Designing a minibinder against Streptococcus Abi-alpha

A phenylalanine on a helix marks this site on the Abi-alpha protein of Streptococcus, with a second phenylalanine and a serine-serine-glycine loop nearby. Our binder is a helical protein of 74 residues.

Target sequence: MITKLLKTPEDEYHDFKPKWHSDNSELVRDILNFVNTIHHEDCYIIFGVSDNGDIIGLEEDSNRKNTETLSDLLHKLYLSTNTQISVKVESISIENKEIDILTIFNTDLVPVYLTRDYKPKGAKGLSSGLIYSRTGAINTPRNESTSFEIINSLFKKHNKLDTSIQEQYKKY

Starting binder: SMLEYFQRKYANLKRDFDNGRITEDYLRRSIKLVDEQYAFLGDPGITKEERVKLNQLMEKYYSLEAKTVEALNQ

A model of the two together, with the target as the first chain:
Amino acid sequence: MITKLLKTPEDEYHDFKPKWHSDNSELVRDILNFVNTIHHEDCYIIFGVSDNGDIIGLEEDSNRKNTETLSDLLHKLYLSTNTQISVKVESISIENKEIDILTIFNTDLVPVYLTRDYKPKGAKGLSSGLIYSRTGAINTPRNESTSFEIINSLFKKHNKLDTSIQEQYKKY
Amino acid sequence: SMLEYFQRKYANLKRDFDNGRITEDYLRRSIKLVDEQYAFLGDPGITKEERVKLNQLMEKYYSLEAKTVEALNQ
Repeated sequence: MITKLLKTPEDEYHDFKPKWHSDNSELVRDILNFVNTIHHEDCYIIFGVSDNGDIIGLEEDSNRKNTETLSDLLHKLYLSTNTQISVKVESISIENKEIDILTIFNTDLVPVYLTRDYKPKGAKGLSSGLIYSRTGAINTPRNESTSFEIINSLFKKHNKLDTSIQEQYKKY
Repeated sequence: SMLEYFQRKYANLKRDFDNGRITEDYLRRSIKLVDEQYAFLGDPGITKEERVKLNQLMEKYYSLEAKTVEALNQ
């Protein structure tokens, strides 16, 4: 799986970053962009990799997190859903360099958005009520929500009203 | 306010649907009109708190619509 992702250009399912975020509000924004999907697949952020898929490694990265640390951060957020954002961090060695794979598990409990502002000390911060969603390889800008069309699709996914198998099977 | 308008419309639709006064098709069309009004609003004047409450209300509208789909499958 990882070998295939490294050879695939960035898309709506995965992103490459040369290092972990130093600003936790930027990390949270990226996770919110990836959890709010109209599709039903898990998403990945791969740290220690250039935009071209070249292995950089994380040996000098002081901002690395593991599953426990990241889950604790996400648990403290005030979110629209009662369900925690489910994540996993796996470290692997490739070409004698270490990279981290952040898996953001798919959920139907979308849209996920902050119900209170999140501004840790020294961070840019995130405003409550904005709905972020990654479409194509493009994240929603910090100070706005994604399009109304995507937002409506997220509510439809939550309520199993998307143009899914259920609607198509009902016609047949 | 806009929030009060959508809250009242939700309450009326839910009451009328629960009491059998409107069809499932009427309810779905009414929710589609709410979507269109919501999409045109792009209102820079709503507060952060109003934005959160409006998002929560939109979830209620879609949850109500989902009940009509379950009823059809029975």

Every structure and outcome here is computed, not measured. Each trial makes one swap in the parent sequence, the best design so far. Residues numbered above 100 belong to the target, the others to the binder.

Trial 1. Problem: Y62, on the binder's third helix, rests against target F155, K156, N159 and L161. True or false: Y62→H makes a weaker binder. Solution: True, predicted binding is far weaker. No reliable binding position emerges, perhaps because the smaller, more polar ring cannot cover this patch.

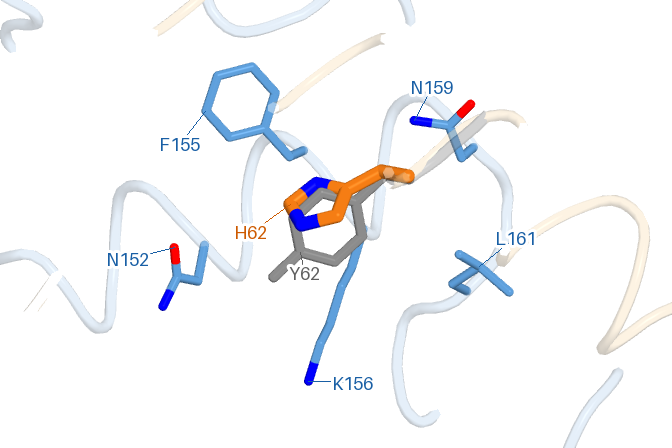
Y62→H, with the old side chain gray, the new one orange, and target residues including F155, K156 and L161 blue. Only one of the repeated predictions is pictured each time, with dashes for its possible hydrogen bonds; the text follows the consensus of the predictions, so the two can differ.

Trial 2. Problem: K48, early in the third helix, forms a salt bridge with target D117. Does K48→E undermine what the parent sequence does well? Solution: Yes, it severely undermines predicted binding. The binder cannot be placed with confidence. Glutamate would put one negative charge beside another, so repulsion is a likely cause.

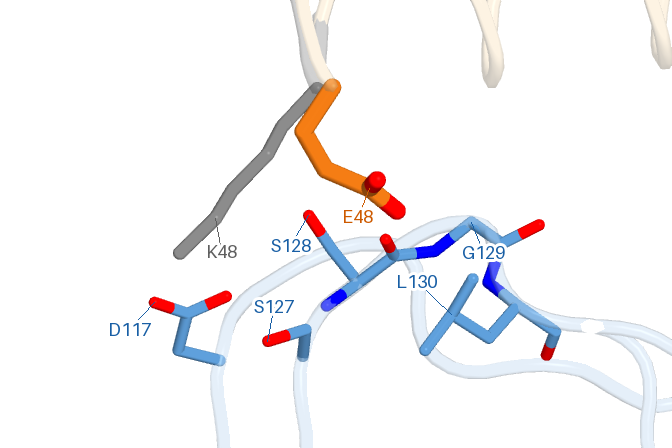
K48→E beside target D117 and the loop from S127 to L130.

Trial 3. Problem: V52, one turn along, nestles against target T115 and S128. Does V52→A weaken or strengthen the association? Solution: It greatly weakens the modelled association. No dependable complex appears, suggesting that alanine's lone methyl group is too small to fill the space between these loop residues.

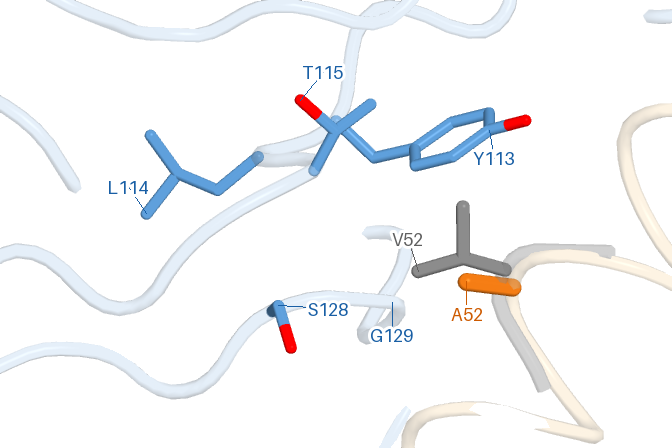
V52→A near target Y113, T115 and S128.

Trial 4. Problem: R51, on the third helix, hydrogen-bonds to the backbone of target S128 and lies against G129 and L130. True or false: R51→L weakens binding. Solution: True, it is predicted to be weaker. The binder sits differently, and L51 finds no lasting partner. The loop probably suits arginine's reach and polar tip.

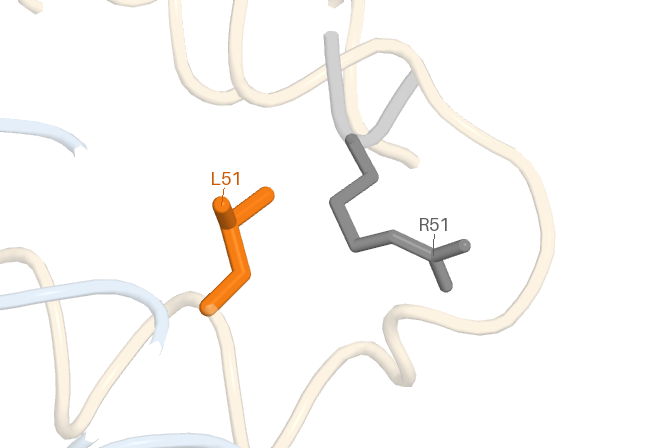
R51→L, with the earlier binder overlaid on the variant's position.

Trial 5. Problem: E59, midway along the third helix, touches target F155 and H158 and hydrogen-bonds to N159. Does E59→Y undermine the parent sequence? Solution: Yes, computed binding declines. The placement is too uncertain to assign new contacts, but a rigid ring may be too bulky here.

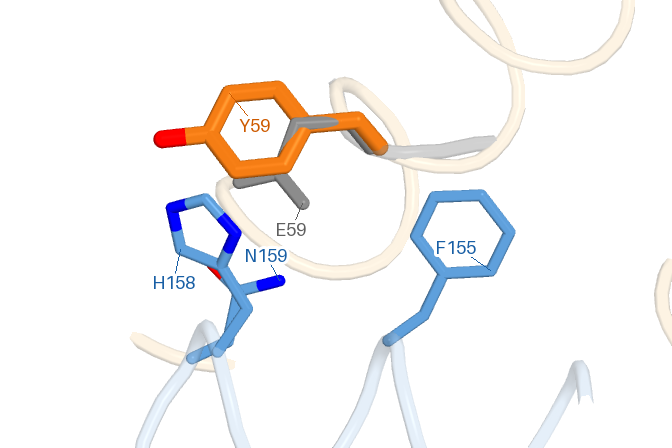
E59→Y with target F155, H158 and N159.

Trial 6. Problem: Return to V52, lodged against target T115 and S128. Does V52→S weaken or strengthen the association? Solution: It sharply weakens it in the prediction, leaving no convincing arrangement. Serine is polar and alanine is not, yet both are small, which points to the loss of valine's bulk.

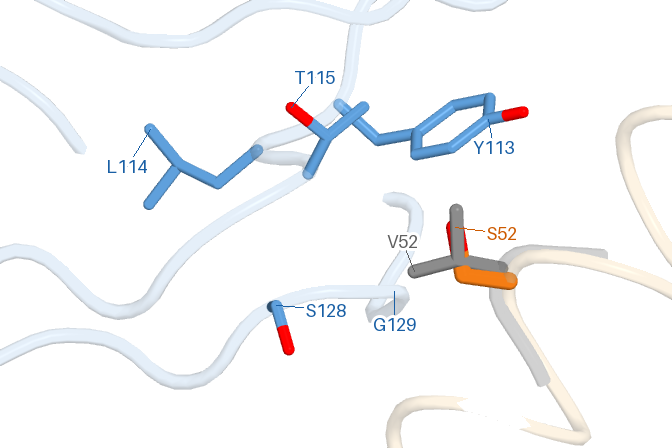
V52→S among target Y113, T115 and S128.

Trial 7. Problem: K48 still pairs with target D117. True or false: K48→H makes a weaker binder. Solution: False, predicted binding strengthens, and the swap joins the parent sequence. H48 lies against target S127 and L130 and hydrogen-bonds to S127 and the S128 backbone. This fit to the loop apparently outweighs losing both the salt bridge and R51's bond to S128.

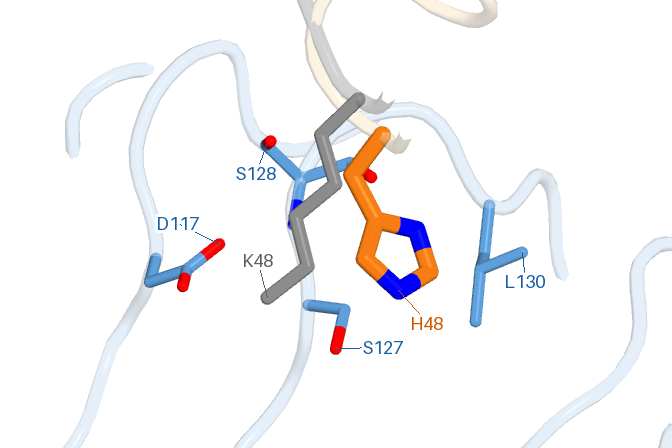
K48→H with target D117, S127, S128 and L130.

Trial 8. Problem: With H48 in place, E59 touches target F155 and hydrogen-bonds to N159. Does E59→R undermine this parent sequence? Solution: Yes, expected binding falls steeply. The binder has no clear position on the target, and either arginine's extra length or its reversed charge could be responsible.

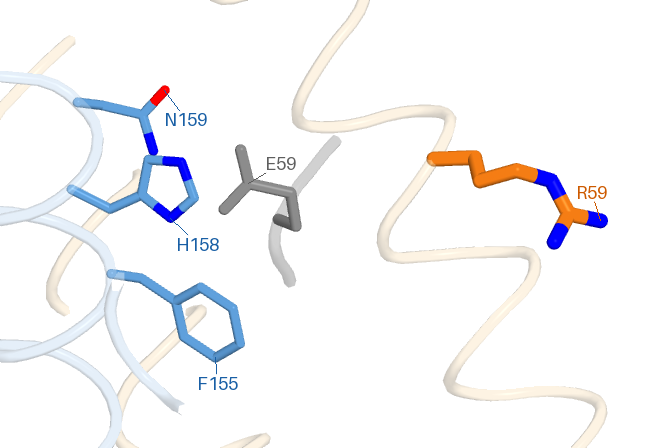
E59→R near target F155, H158 and N159.

Trial 9. Problem: M58, on the third helix, now contacts target F148, I151 and F155. Does M58→Q weaken or strengthen the association? Solution: It weakens the predicted association greatly, and no trustworthy complex results. Glutamine is similar in size, so its polar amide probably suits these three hydrophobic neighbours poorly.

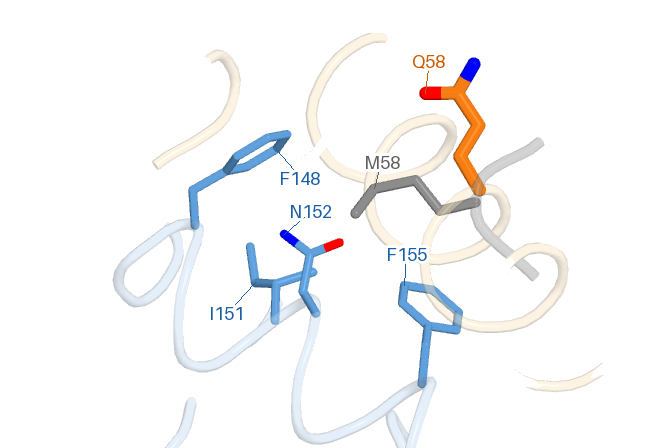
M58→Q facing target F148, I151 and F155.

Trial 10. Problem: Consider E59 again, against target F155 and bonded to N159. True or false: E59→L weakens binding. Solution: True, by a large predicted margin. Yet L59 touches F155 and H158, and binder S63 gains a hydrogen bond to N159. These contacts do not explain the drop.

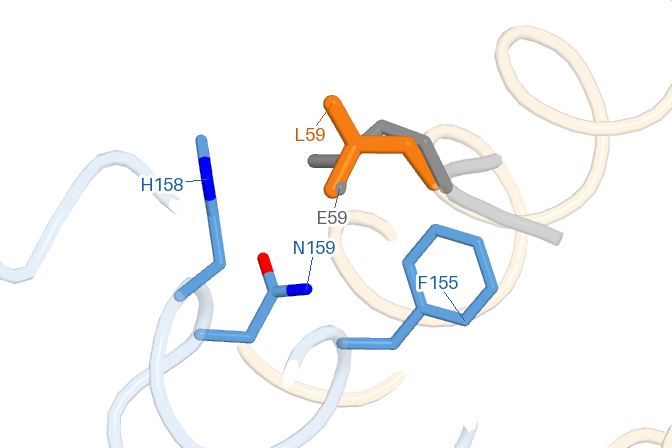
E59→L beside target F155, H158 and N159.

Trial 11. Problem: E59→M replaces the same partner of target F155 and N159. Does it undermine the parent sequence? Solution: No, predicted binding roughly keeps pace, and E59 stays. M59 touches F155 and H158, binder S63 bonds to N159, and binder A39 meets F148. Glutamate's charge thus seems dispensable, and flexible methionine may mimic its reach better than branched leucine.

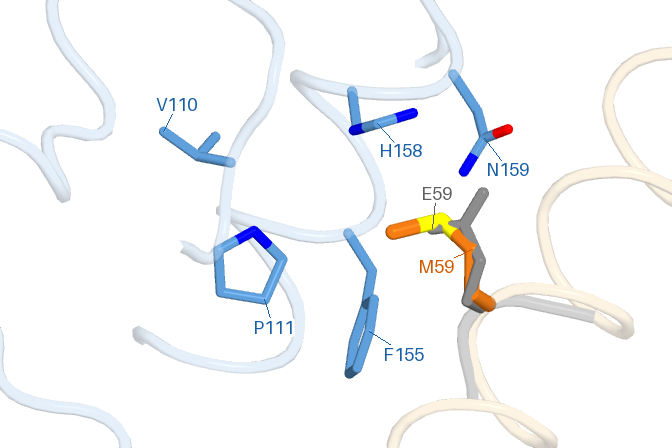
E59→M with target V110, P111, F155, H158 and N159.

Trial 12. Problem: Y38, on the second helix, initially touches target F148 but has no consistent contact in the current parent sequence. Does Y38→F weaken or strengthen the association? Solution: It greatly strengthens the modelled association and is carried forward. F38 settles against target F148, I151 and N152. Elsewhere, binder I31 reaches Q166 and L72 gains a backbone hydrogen bond with Y172. Removing the hydroxyl plausibly makes the ring easier to bury.

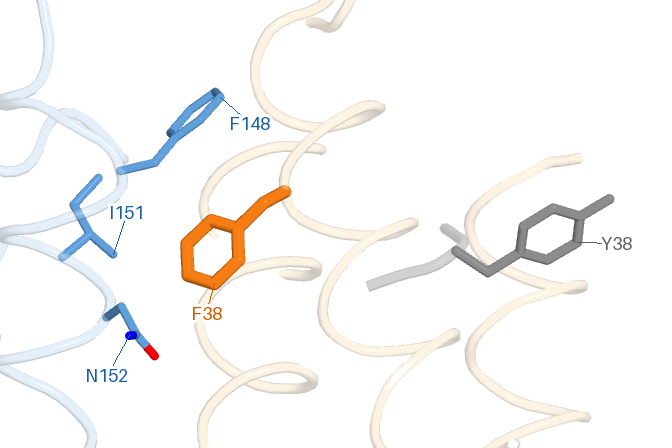
Y38→F with target F148, I151 and N152.

Trial 13. Problem: R51 now simply leans on target G129 and L130. True or false: R51→M makes a weaker binder. Solution: True, far weaker in the prediction, with no secure placement. Like leucine, methionine lacks a charged tip, which seems to matter, although these contacts alone do not show why.

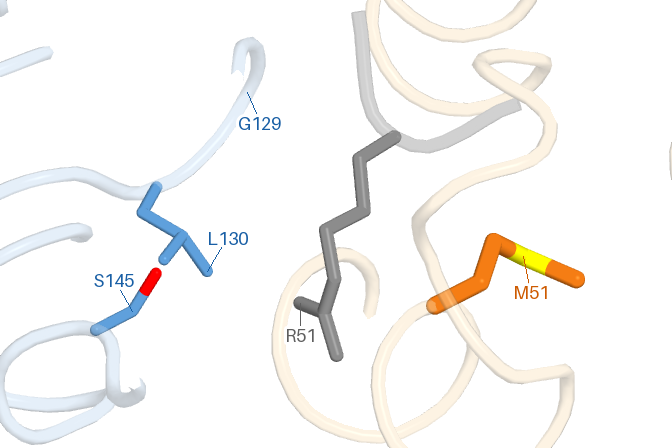
R51→M near target G129, L130 and S145.

Trial 14. Problem: E59 currently contacts target F155 and H158 and bonds to N159. Does E59→D undermine that arrangement? Solution: Yes, computed binding suffers badly, and the binder's position becomes uncertain. Aspartate keeps the charge but is one carbon shorter, again suggesting that reach matters.

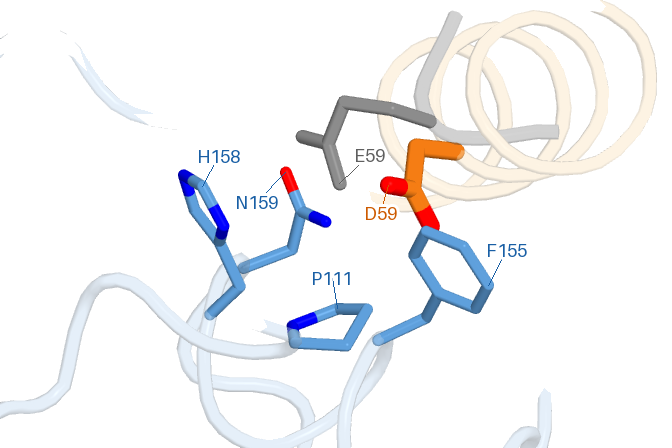
E59→D beside target P111, F155, H158 and N159.

Trial 15. Problem: Y62 now hydrogen-bonds to target N152 while resting on F155 and K156. Does Y62→S weaken or strengthen the association? Solution: It weakens predicted binding severely, leaving the complex poorly defined. Serine retains a hydroxyl but, like histidine, probably lacks the span and surface of tyrosine.

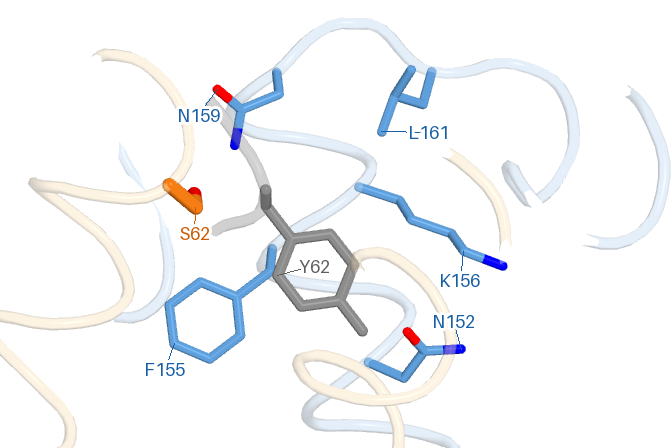
Y62→S with target N152, F155 and K156.

Trial 16. Problem: N55, on the third helix, touches target Y113 and hydrogen-bonds to the G129 backbone. True or false: N55→L weakens binding. Solution: False, predicted binding becomes far stronger, and the swap is kept. L55 fits against target Y113, G129, I131 and F155, while binder V69 reaches L161. Hydrophobic burial likely repays the lost hydrogen bond, along with the loss of H48's bond to S127 and the contacts of I31 with Q166 and E65 with I165.

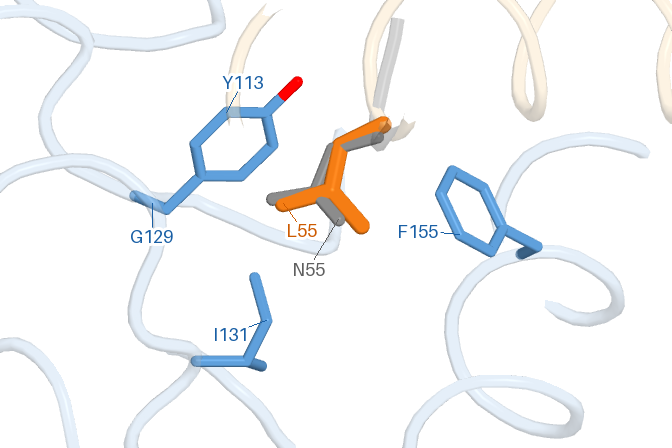
N55→L among target Y113, G129, I131 and F155.

The best design carries Y38→F/K48→H/N55→L. It is predicted to bind far better than the start, and its interface is modelled with confidence.

Final binder: SMLEYFQRKYANLKRDFDNGRITEDYLRRSIKLVDEQFAFLGDPGITHEERVKLLQLMEKYYSLEAKTVEALNQ

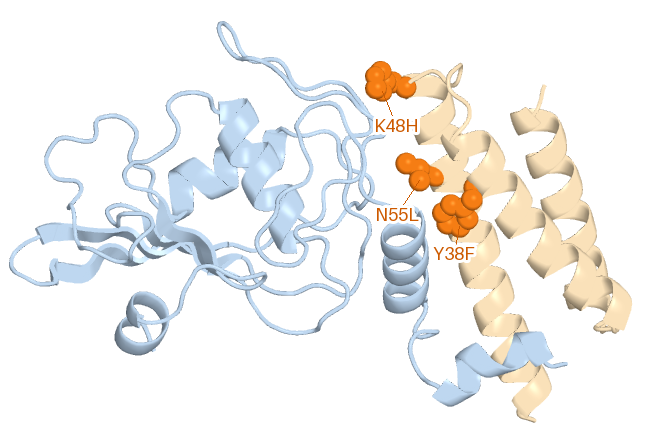
The final complex, with the target pale blue, the binder pale orange and the side chains of Y38→F/K48→H/N55→L as orange spheres.

What, then, does this target want? The predictions favor a hydrophobic centre: binder F38 against target F148 and I151, L55 among Y113, I131 and F155, and both M58 and the large Y62 ring on F155. Along the target's loops, they favor histidine at binder position 48, valine's bulk at 52, and arginine at 51, which in the final design hydrogen-bonds to S145 and the G129 backbone. At binder position 59, they prefer the reach and flexibility of glutamate or methionine.

The same predictions argue against shrinking binder residues 52 or 62, placing an acid at 48, making 58 polar or 51 nonpolar, and giving 59 a shorter, bulkier or positively charged side chain.